# Nanobody recognition of a splicing factor 4-like protein

The target was serine arginine-rich splicing factor 4-like isoform X14, from Otomorpha.

Target sequence: MQDAVTETGRWAFPLPCGVFQKKVLSLLLDIRHRLKETQPASSAVHIERMDTMEDFELQEQSLSDAQAFDTLVLQISRIGGRNTKDCAHKVLDRLFTNSLMAKFNLKGKGKRGKRPLEGTKVYRAIQEGIMKFDKAATEEFIKGSVAEHLKHAPQRTGGGGFSMP

Starting nanobody, numbered sequentially along the chain: QVQLVETGGGLVQAGGSLRLSCVASGGTFRISVMGWFRQAPGKERDFVAGIRWNRRRIYYQDSVKGRFTISRDNAKNTVYLQMNSLKPEDTAVYYCKALFRRAYNPNYFSEVWGRGTLVTVSS

Computed backbone of the complex, before any changes:
């Protein structure tokens, strides 16, 4: 043991009982703190599902903050799926209601009022999150899976009965 | 036609507080989203906080979370940014932004910016 019994040190041995107890507790709290730093704070993924274009725009604007972006990527990576396509569909379903999803296409050119999803920070977070979860996923396969799910959104019956303002 | 006017900027010491206001006026309009952005010298305009007008949904930049609070007064068409525990890195021109749905393309927004108000936080 490195002897920390210098006059400036407080770790001389044997220690008085109260000093020993305080030191041990301090070390245990430090260990606990270090363990929490290496583990995600929550195992539960809580992503506020976007229902309106206002919700999407607020989320998009907030992602200019790098910490917010990284947090969303991490949350998406925890959603999972049986394969890349299933993962992409589950991620989209977790982030968007069907009614909102129907207002997007992947590469739209602005015709017919649909908004392109590609090029948004939300889409980049989706892509990065899926690739973090599934190391075999490619950008092209994710793109195709997302495009397919968006294309069929109008045909899916939504779970929530709500109106858009 | 629609104009946004920011007020409440100024010089404050670190640890102090300021309250920014942004009043929307001019013509008939229905605000969908309002928010605050800031631009420090030599940097791009950065998102600070945003609020959905009709149903409260609020976002904050991580660096201001817990220190800044965005709120609105629907009757006055005004959004506020309460800034507490100010730091020198909060020094910037603060811009108000409002979004309106386009009648023609409801999935896109028209946007209006204010002229900005300078906030300086000294050490």
């Amino acid at each position: 043991m490195q002897d920390a019994v210098t006059e400036t040190g407080r770790w001389a041995f044997p220690l008085p009982c109260g000093v020993f107890q305080k030191k041990v507790l301090s070390l245990l709290l430090d260990i606990r703190h270090r363990l929490k730093e290496t583990q995600p704070a929550s195992s539960a993924v809580h992503i506020e599902r976007m229902d309106t274009m206002e919700d999407f725009e607020l989320q998009e604007q907030s992602l200019s903050d790098a910490q917010a972006f990284d947090t969303l990527v991490l949350q998406i990576s925890r959603i999972g799926g049986r394969n890349t396509k299933d993962c992409a569909h589950k991620v989209l379903d977790r982030l968007f209601t069907n009614s909102l999803m129907a207002k997007f296409n992947l590469k739209g050119k602005g015709k017919r009022g649909k908004r392109p999803l590609e090029g948004t920070k939300v889409y980049r977070a989706i892509q990065e999150g899926i690739m973090k979860f599934d190391k075999a996923a490619t950008e092209e396969f994710i793109k195709g899976s997302v495009a397919e799910h968006l294309k069929h959104a109008p045909q899916r019956t939504g779970g929530g009965g709500f109106s858009m303002p | 036609q629609v104009q946004l006017v920011e007020t409440g900027g100024g010089l404050v010491q670190a640890g102090g507080s300021l309250r920014l206001s942004c009043v929307a006026s001019g013509g008939t309009f229905r605000i969908s989203v309002m928010g605050w952005f800031r631009q420090a010298p030599g940097k791009e305009r950065d998102f600070v906080a945003g609020i959905r007008w009709n149903r409260r949904r609020i976002y904050y930049q991580d660096s201001v979370k817990g220190r800044f609070t965005i709120s609105r007064d629907n009757a006055k068409n005004t959004v506020y940014l309460q800034m507490n525990s100010l730091k020198p890195e909060d020094t910037a021109v603060y811009y108000c932004k409002a979004l309106f749905r386009r009648a023609y393309n409801p999935n896109y927004f028209s946007e209006v910016w204010g002229r900005g108000t300078l906030v300086t936080v000294s050490s």

Every structure and binding outcome described here was computed rather than measured.

## 1. N105P+F109Y

Both mutations lay in CDR3, where Asn105 grazed target Gly113 and Phe109 rested against target Met53, Glu54 and Glu57. With this pair included, the binder was predicted to fall far short of the starting nanobody, which remained the working design. No reliable pose emerged. The added hydroxyl may have been hard to bury, or proline may have distorted the loop.

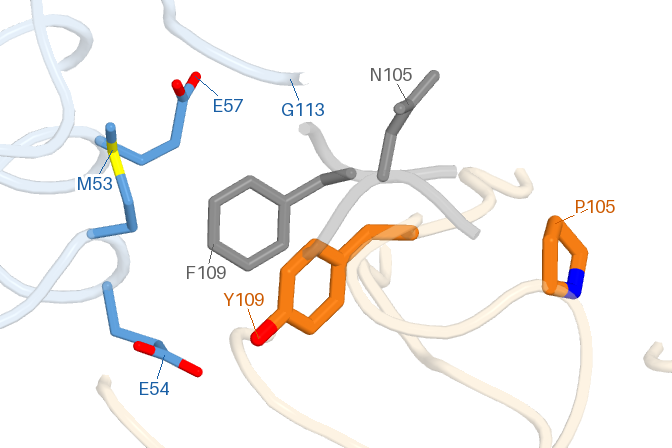
F109Y and N105P overlaid on the earlier pose (old side chains gray, new orange), with target Met53, Glu54, Glu57 and Gly113 in blue. Each close-up shows one of several predicted models, with close polar atoms joined by dashes; a bond that most other predictions lack is treated as absent in the text.

## 2. Y59W+Y108L

Tyr59 in CDR2 lay against target Leu58, Gln59 and Ser62, hydrogen-bonding to Gln59. Tyr108 in CDR3 covered target Lys114, Arg115 and Pro116 and bonded to the Lys114 backbone. By the model's reckoning, this candidate was a weaker binder than the working design, and it was dropped.

The tryptophan touched target Asp55, Leu58 and Gln59, and the leucine only Arg115. Binder Asn105 settled against target Gly113, while binder Asn107 left target Met53. Losing both tyrosines' hydrogen bonds plausibly contributed to the decline.

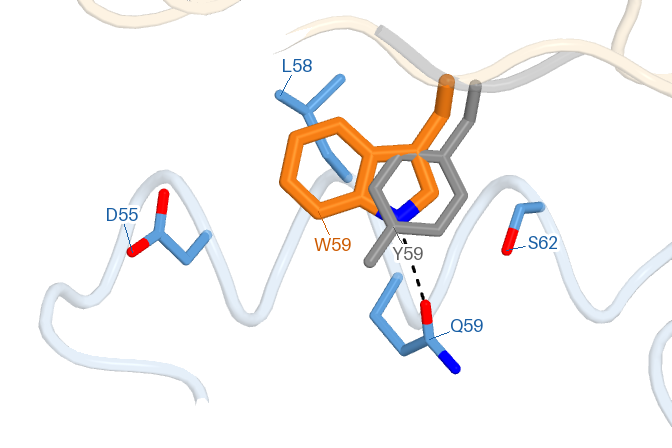
Y59W beside target Asp55, Leu58, Gln59 and Ser62.

## 3. R52F+Y59R+N107Q

In CDR2, Arg52 touched target Glu54 and formed a salt bridge with Asp55, while Tyr59 lay farther along that target helix. Asn107 in CDR3 contacted target Met53, Lys103 and Gly113, bonding to the glycine backbone. After these mutations, predicted affinity was far lower. The candidate could not be placed with confidence, and the cost could not be divided among the three changes.

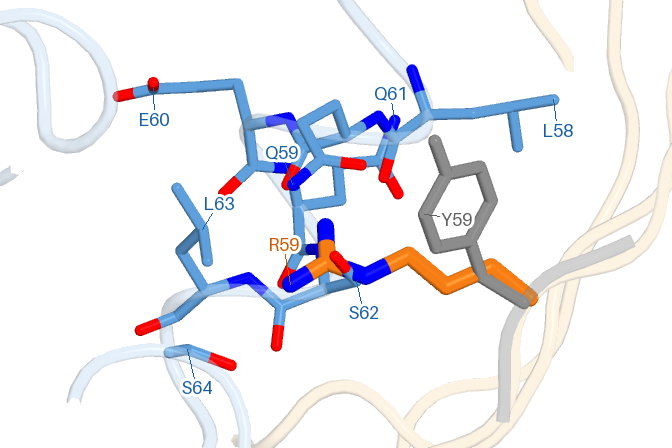
Y59R overlaid on the earlier pose, along target Leu58 to Ser64.

## 4. G50P+R57H+Y108L

Two CDR2 mutations accompanied the replacement of Tyr108. Gly50 brushed target Leu58, whereas Arg57 formed salt bridges with target Glu48 and Asp55, bonded to the Glu48 and Arg49 backbone, and touched Leu58. Predicted affinity was classed as severely compromised, with no dependable pose. Histidine, shorter and mostly neutral, probably could not sustain the arginine's network, although proline might also have disrupted its strand.

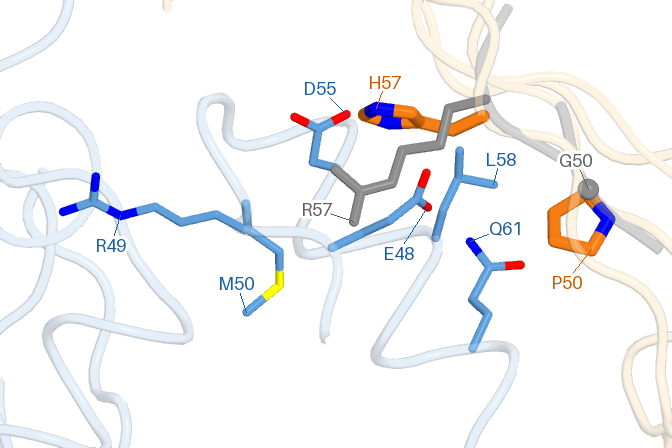
R57H and G50P overlaid on the earlier pose, near target Glu48, Arg49, Asp55 and Leu58.

## 5. V33M+F109Y

Val33 in CDR1 sat against target Glu54 and Leu58, sharing the glutamate with binder Phe109. As long as it carried both mutations, the binder was expected to underperform the working design by a wide margin. Its placement was uncertain. Both replacements were larger, suggesting crowding against the target helix.

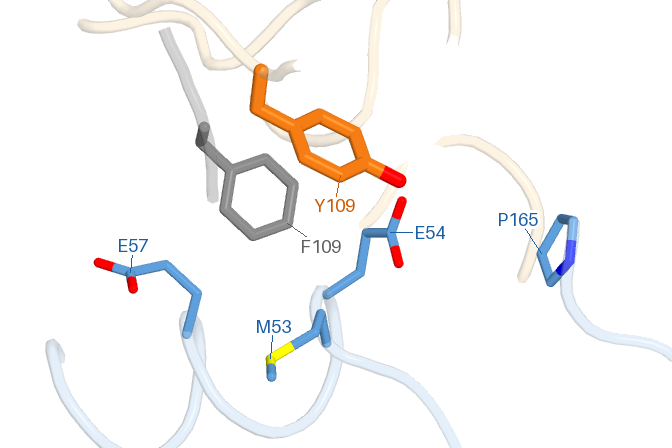
F109Y overlaid on the earlier pose, near target Met53, Glu54 and Glu57.

## 6. I51V+F109K

Ile51 in CDR2 had only marginal contact with target Leu58, while the Phe109 ring lay over target Met53, Glu54 and Glu57. The model judged this candidate a much weaker binder and found no convincing pose. Although two target glutamates were nearby, lysine may have been a poor substitute for a flat ring against methionine and the glutamates' carbon chains. The effect of I51V was not separated.

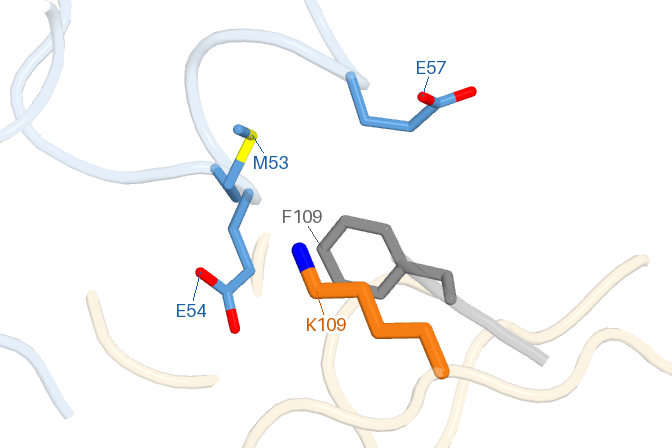
F109K overlaid on the earlier pose, facing target Met53, Glu54 and Glu57.

## 7. R52H+L99F

Binder Arg52 paired with target Asp55, and Leu99 in CDR3 leaned on target Glu57. After both were replaced, computed affinity fell steeply. No trustworthy contacts were available to explain this, though two rigid rings may have fitted poorly where more flexible side chains had been.

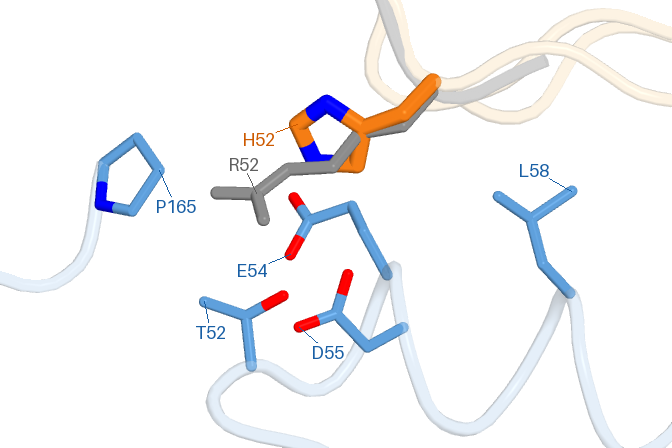
R52H overlaid on the earlier pose, near target Thr52, Glu54, Asp55 and Leu58.

## 8. Y59F+N107F+F109L

Binder Tyr59 and Asn107 supplied hydrogen bonds to target Gln59 and Gly113, respectively, and binder Phe109 covered the patch around target Met53. Modelled affinity was heavily compromised, and no clear binding arrangement appeared. Removing two polar groups and the ring at position 109 may have weakened several attachment points at once.

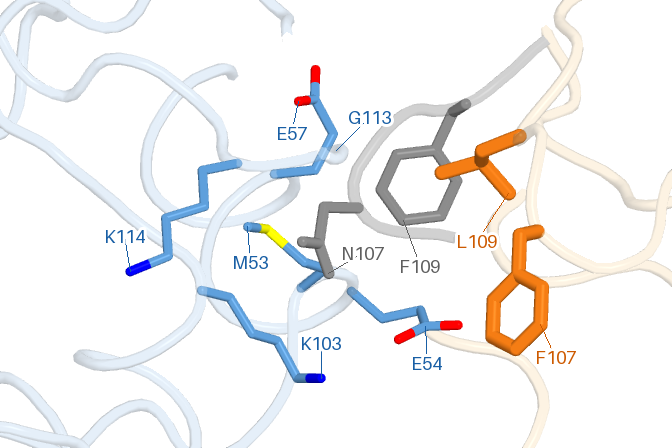
N107F and F109L overlaid on the earlier pose, near target Met53, Glu54, Glu57, Lys103 and Gly113.

## 9. W53I+N54V

Neither Trp53 nor Asn54, both in CDR2, had a persistent contact with the target. With these mutations included, the binder was predicted to outbind the working design, and it took over that role. The new residues made no lasting contact either, so contacts did not explain the gain. Two β-branched side chains might have favored a useful loop shape.

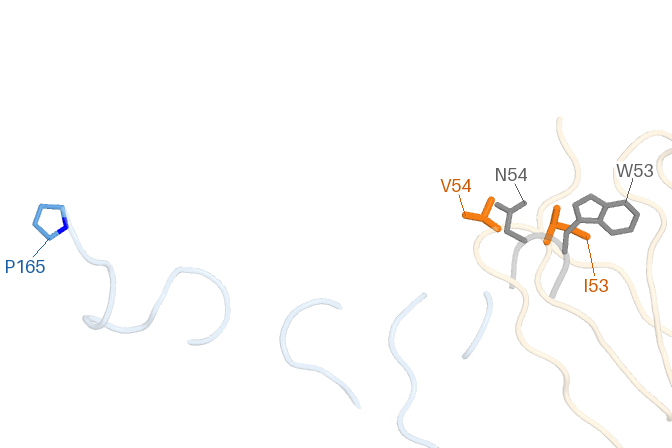
W53I and N54V, shown with target Pro165.

## 10. R101P

Arg101 in CDR3 formed a salt bridge with target Glu54 but also lay near the like charge of target Lys103. By the model's estimate, the candidate bound about as well as the working design, which was retained. Proline had no regular target partner. Losing an attraction and a repulsion together may have balanced out, or the salt bridge may simply have been worth little.

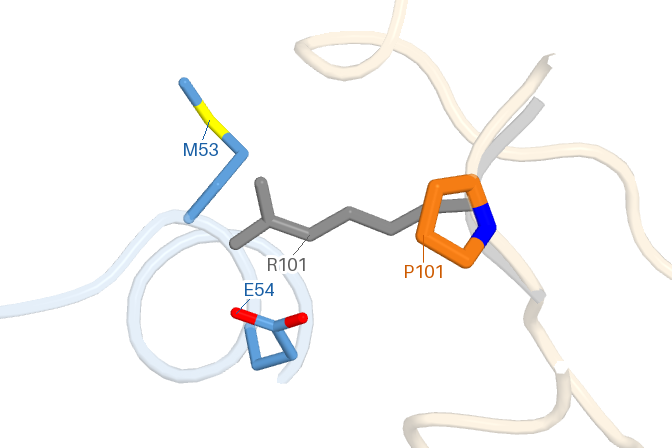
R101P beside target Met53 and Glu54.

## 11. R52L+F109Y

In the working design, Arg52 hydrogen-bonded to target Thr52 as well as engaging Glu54 and Asp55, and Phe109 still met target Met53, Glu54 and Glu57. After the two mutations, expected affinity was far lower, and the pose was unresolved. Every candidate containing F109Y had fared this way, which cast suspicion on the hydroxyl without isolating it.

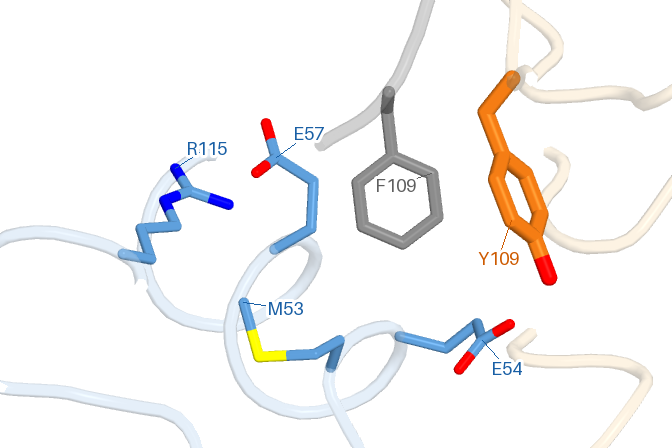
F109Y overlaid on the earlier pose, near target Met53, Glu54, Glu57 and Arg115.

## 12. S110D

Ser110 followed Phe109 in CDR3 and had no stable target contact. Predicted affinity was classed as improved, and S110D joined the working design. Aspartate also stayed out of steady contact, but binder Arg101 was no longer close to target Lys103. The negative charge may have adjusted the loop or its electrostatics, an indirect effect that the contacts could not establish.

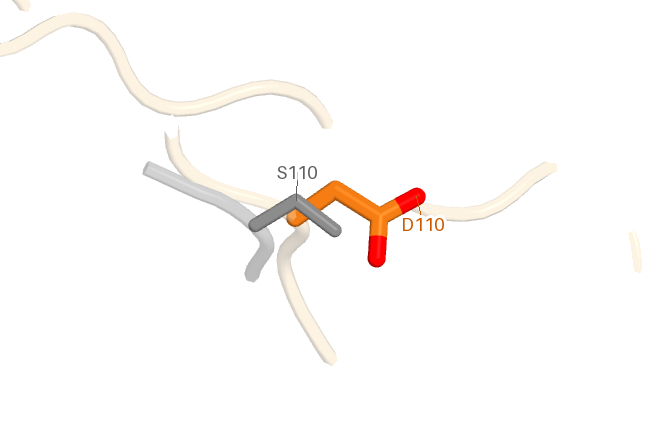
S110D, with no target residue near enough to be drawn.

## 13. L99M+N107F+F109E

Within CDR3, Leu99 touched target Glu57, Asn107 met target Met53, Lys103 and the Gly113 backbone, and Phe109 lay on the target helix. With all three mutations present, the binder was expected to trail the working design badly. No credible pose resulted. The new glutamate was probably repelled by target Glu54 and Glu57, and phenylalanine could not reproduce asparagine's side-chain hydrogen bonding.

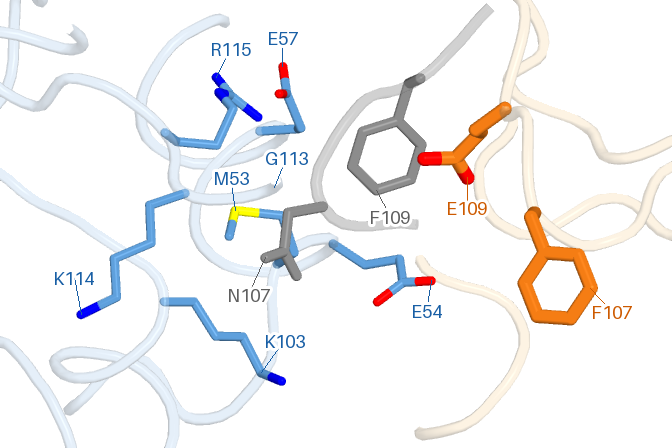
F109E and N107F overlaid on the earlier pose, near target Met53, Glu54, Glu57, Lys103 and Gly113.

## 14. F29S+V33I+R52L

In CDR1, Phe29 had no consistent partner and Val33 touched target Glu54 and Leu58. Binder Arg52 engaged target Thr52, Glu54 and Asp55. The model rated this candidate a stronger binder, and it became the working design.

Ile33 packed against target Glu54 and Glu57, and Leu52 against target Glu54 and Leu58. Binder Arg55 picked up a salt bridge to target Asp55, and binder Tyr59 regained its bond to target Gln59 and its contact with Ser62. Binder Phe37 lost touch with target Gln61, binder Tyr108 lost its bond to target Lys114, and a like-charge approach between binder Asp62 and target Asp65 disappeared. Leucine plausibly supplied nonpolar packing while another arginine satisfied the acid, but no single mutation could be credited.

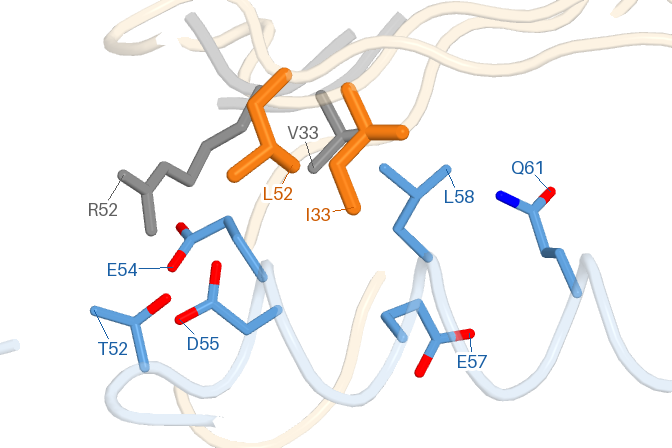
R52L and V33I among target Thr52, Glu54, Asp55, Glu57 and Leu58.

## 15. R101P+A103R

In CDR3, Arg101 still paired with target Glu54, while Ala103 made no sustained contact. After these mutations, predicted affinity was about the same, and the working design stood. Pro101 skimmed target Glu54, and binder Arg103 found no steady partner. Binder Ile33 and Arg57 gained contact with target Leu58, as did binder Leu99 with target Gln61. The Arg101 salt bridge again appeared dispensable.

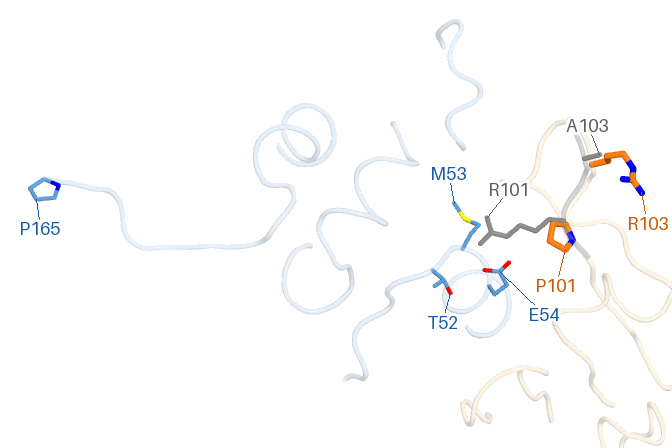
R101P and A103R near target Thr52, Met53 and Glu54.

## What the predictions favored

The best design was candidate 14, carrying F29S+V33I+R52L+W53I+N54V+S110D. It was predicted to bind far better than the starting nanobody, through a confidently modelled interface.

Final sequence: QVQLVETGGGLVQAGGSLRLSCVASGGTSRISIMGWFRQAPGKERDFVAGILIVRRRIYYQDSVKGRFTISRDNAKNTVYLQMNSLKPEDTAVYYCKALFRRAYNPNYFDEVWGRGTLVTVSS

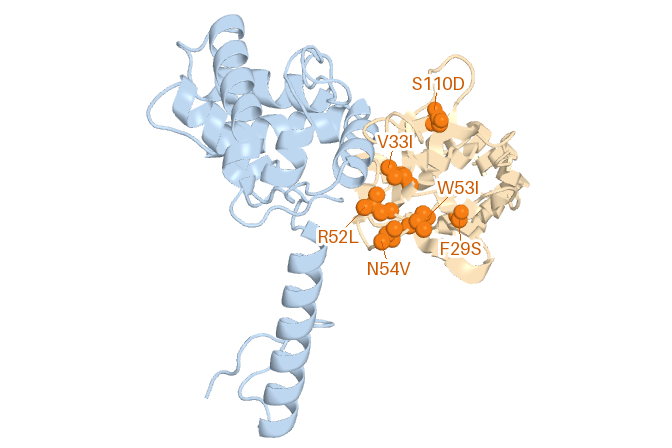
The final complex, with the target pale blue, the binder pale orange and side chains that differ from the start as orange spheres.

The predictions favored a binder that laid nonpolar side chains along the target's acidic helix: phenylalanine at 109 over target Met53, Glu54 and Glu57, with isoleucine at 33 and leucine at 52 extending the cover to target Leu58. Polar contacts surrounded this patch. Binder Arg55 and Arg57 paired with target Asp55, Arg57 also held target Glu48, and binder Ser32 and Tyr59 bonded to target Glu54 and Gln59, respectively. Binder Asn107 and Tyr108 reached the target loop at Gly113 and Arg115. Away from direct contact, the binder's Ile53 and Val54 pair and Asp110 were favored, while position 101 tolerated proline.

The predictions argued most consistently against replacing binder Phe109, whether with tyrosine, leucine or a charged residue. They also disfavored candidates that gave up the hydrogen-bonding side chains at 57, 59, 107 or 108, or that altered Leu99. Each of these cautions came from combined mutations, so the cost of any one change remained an inference.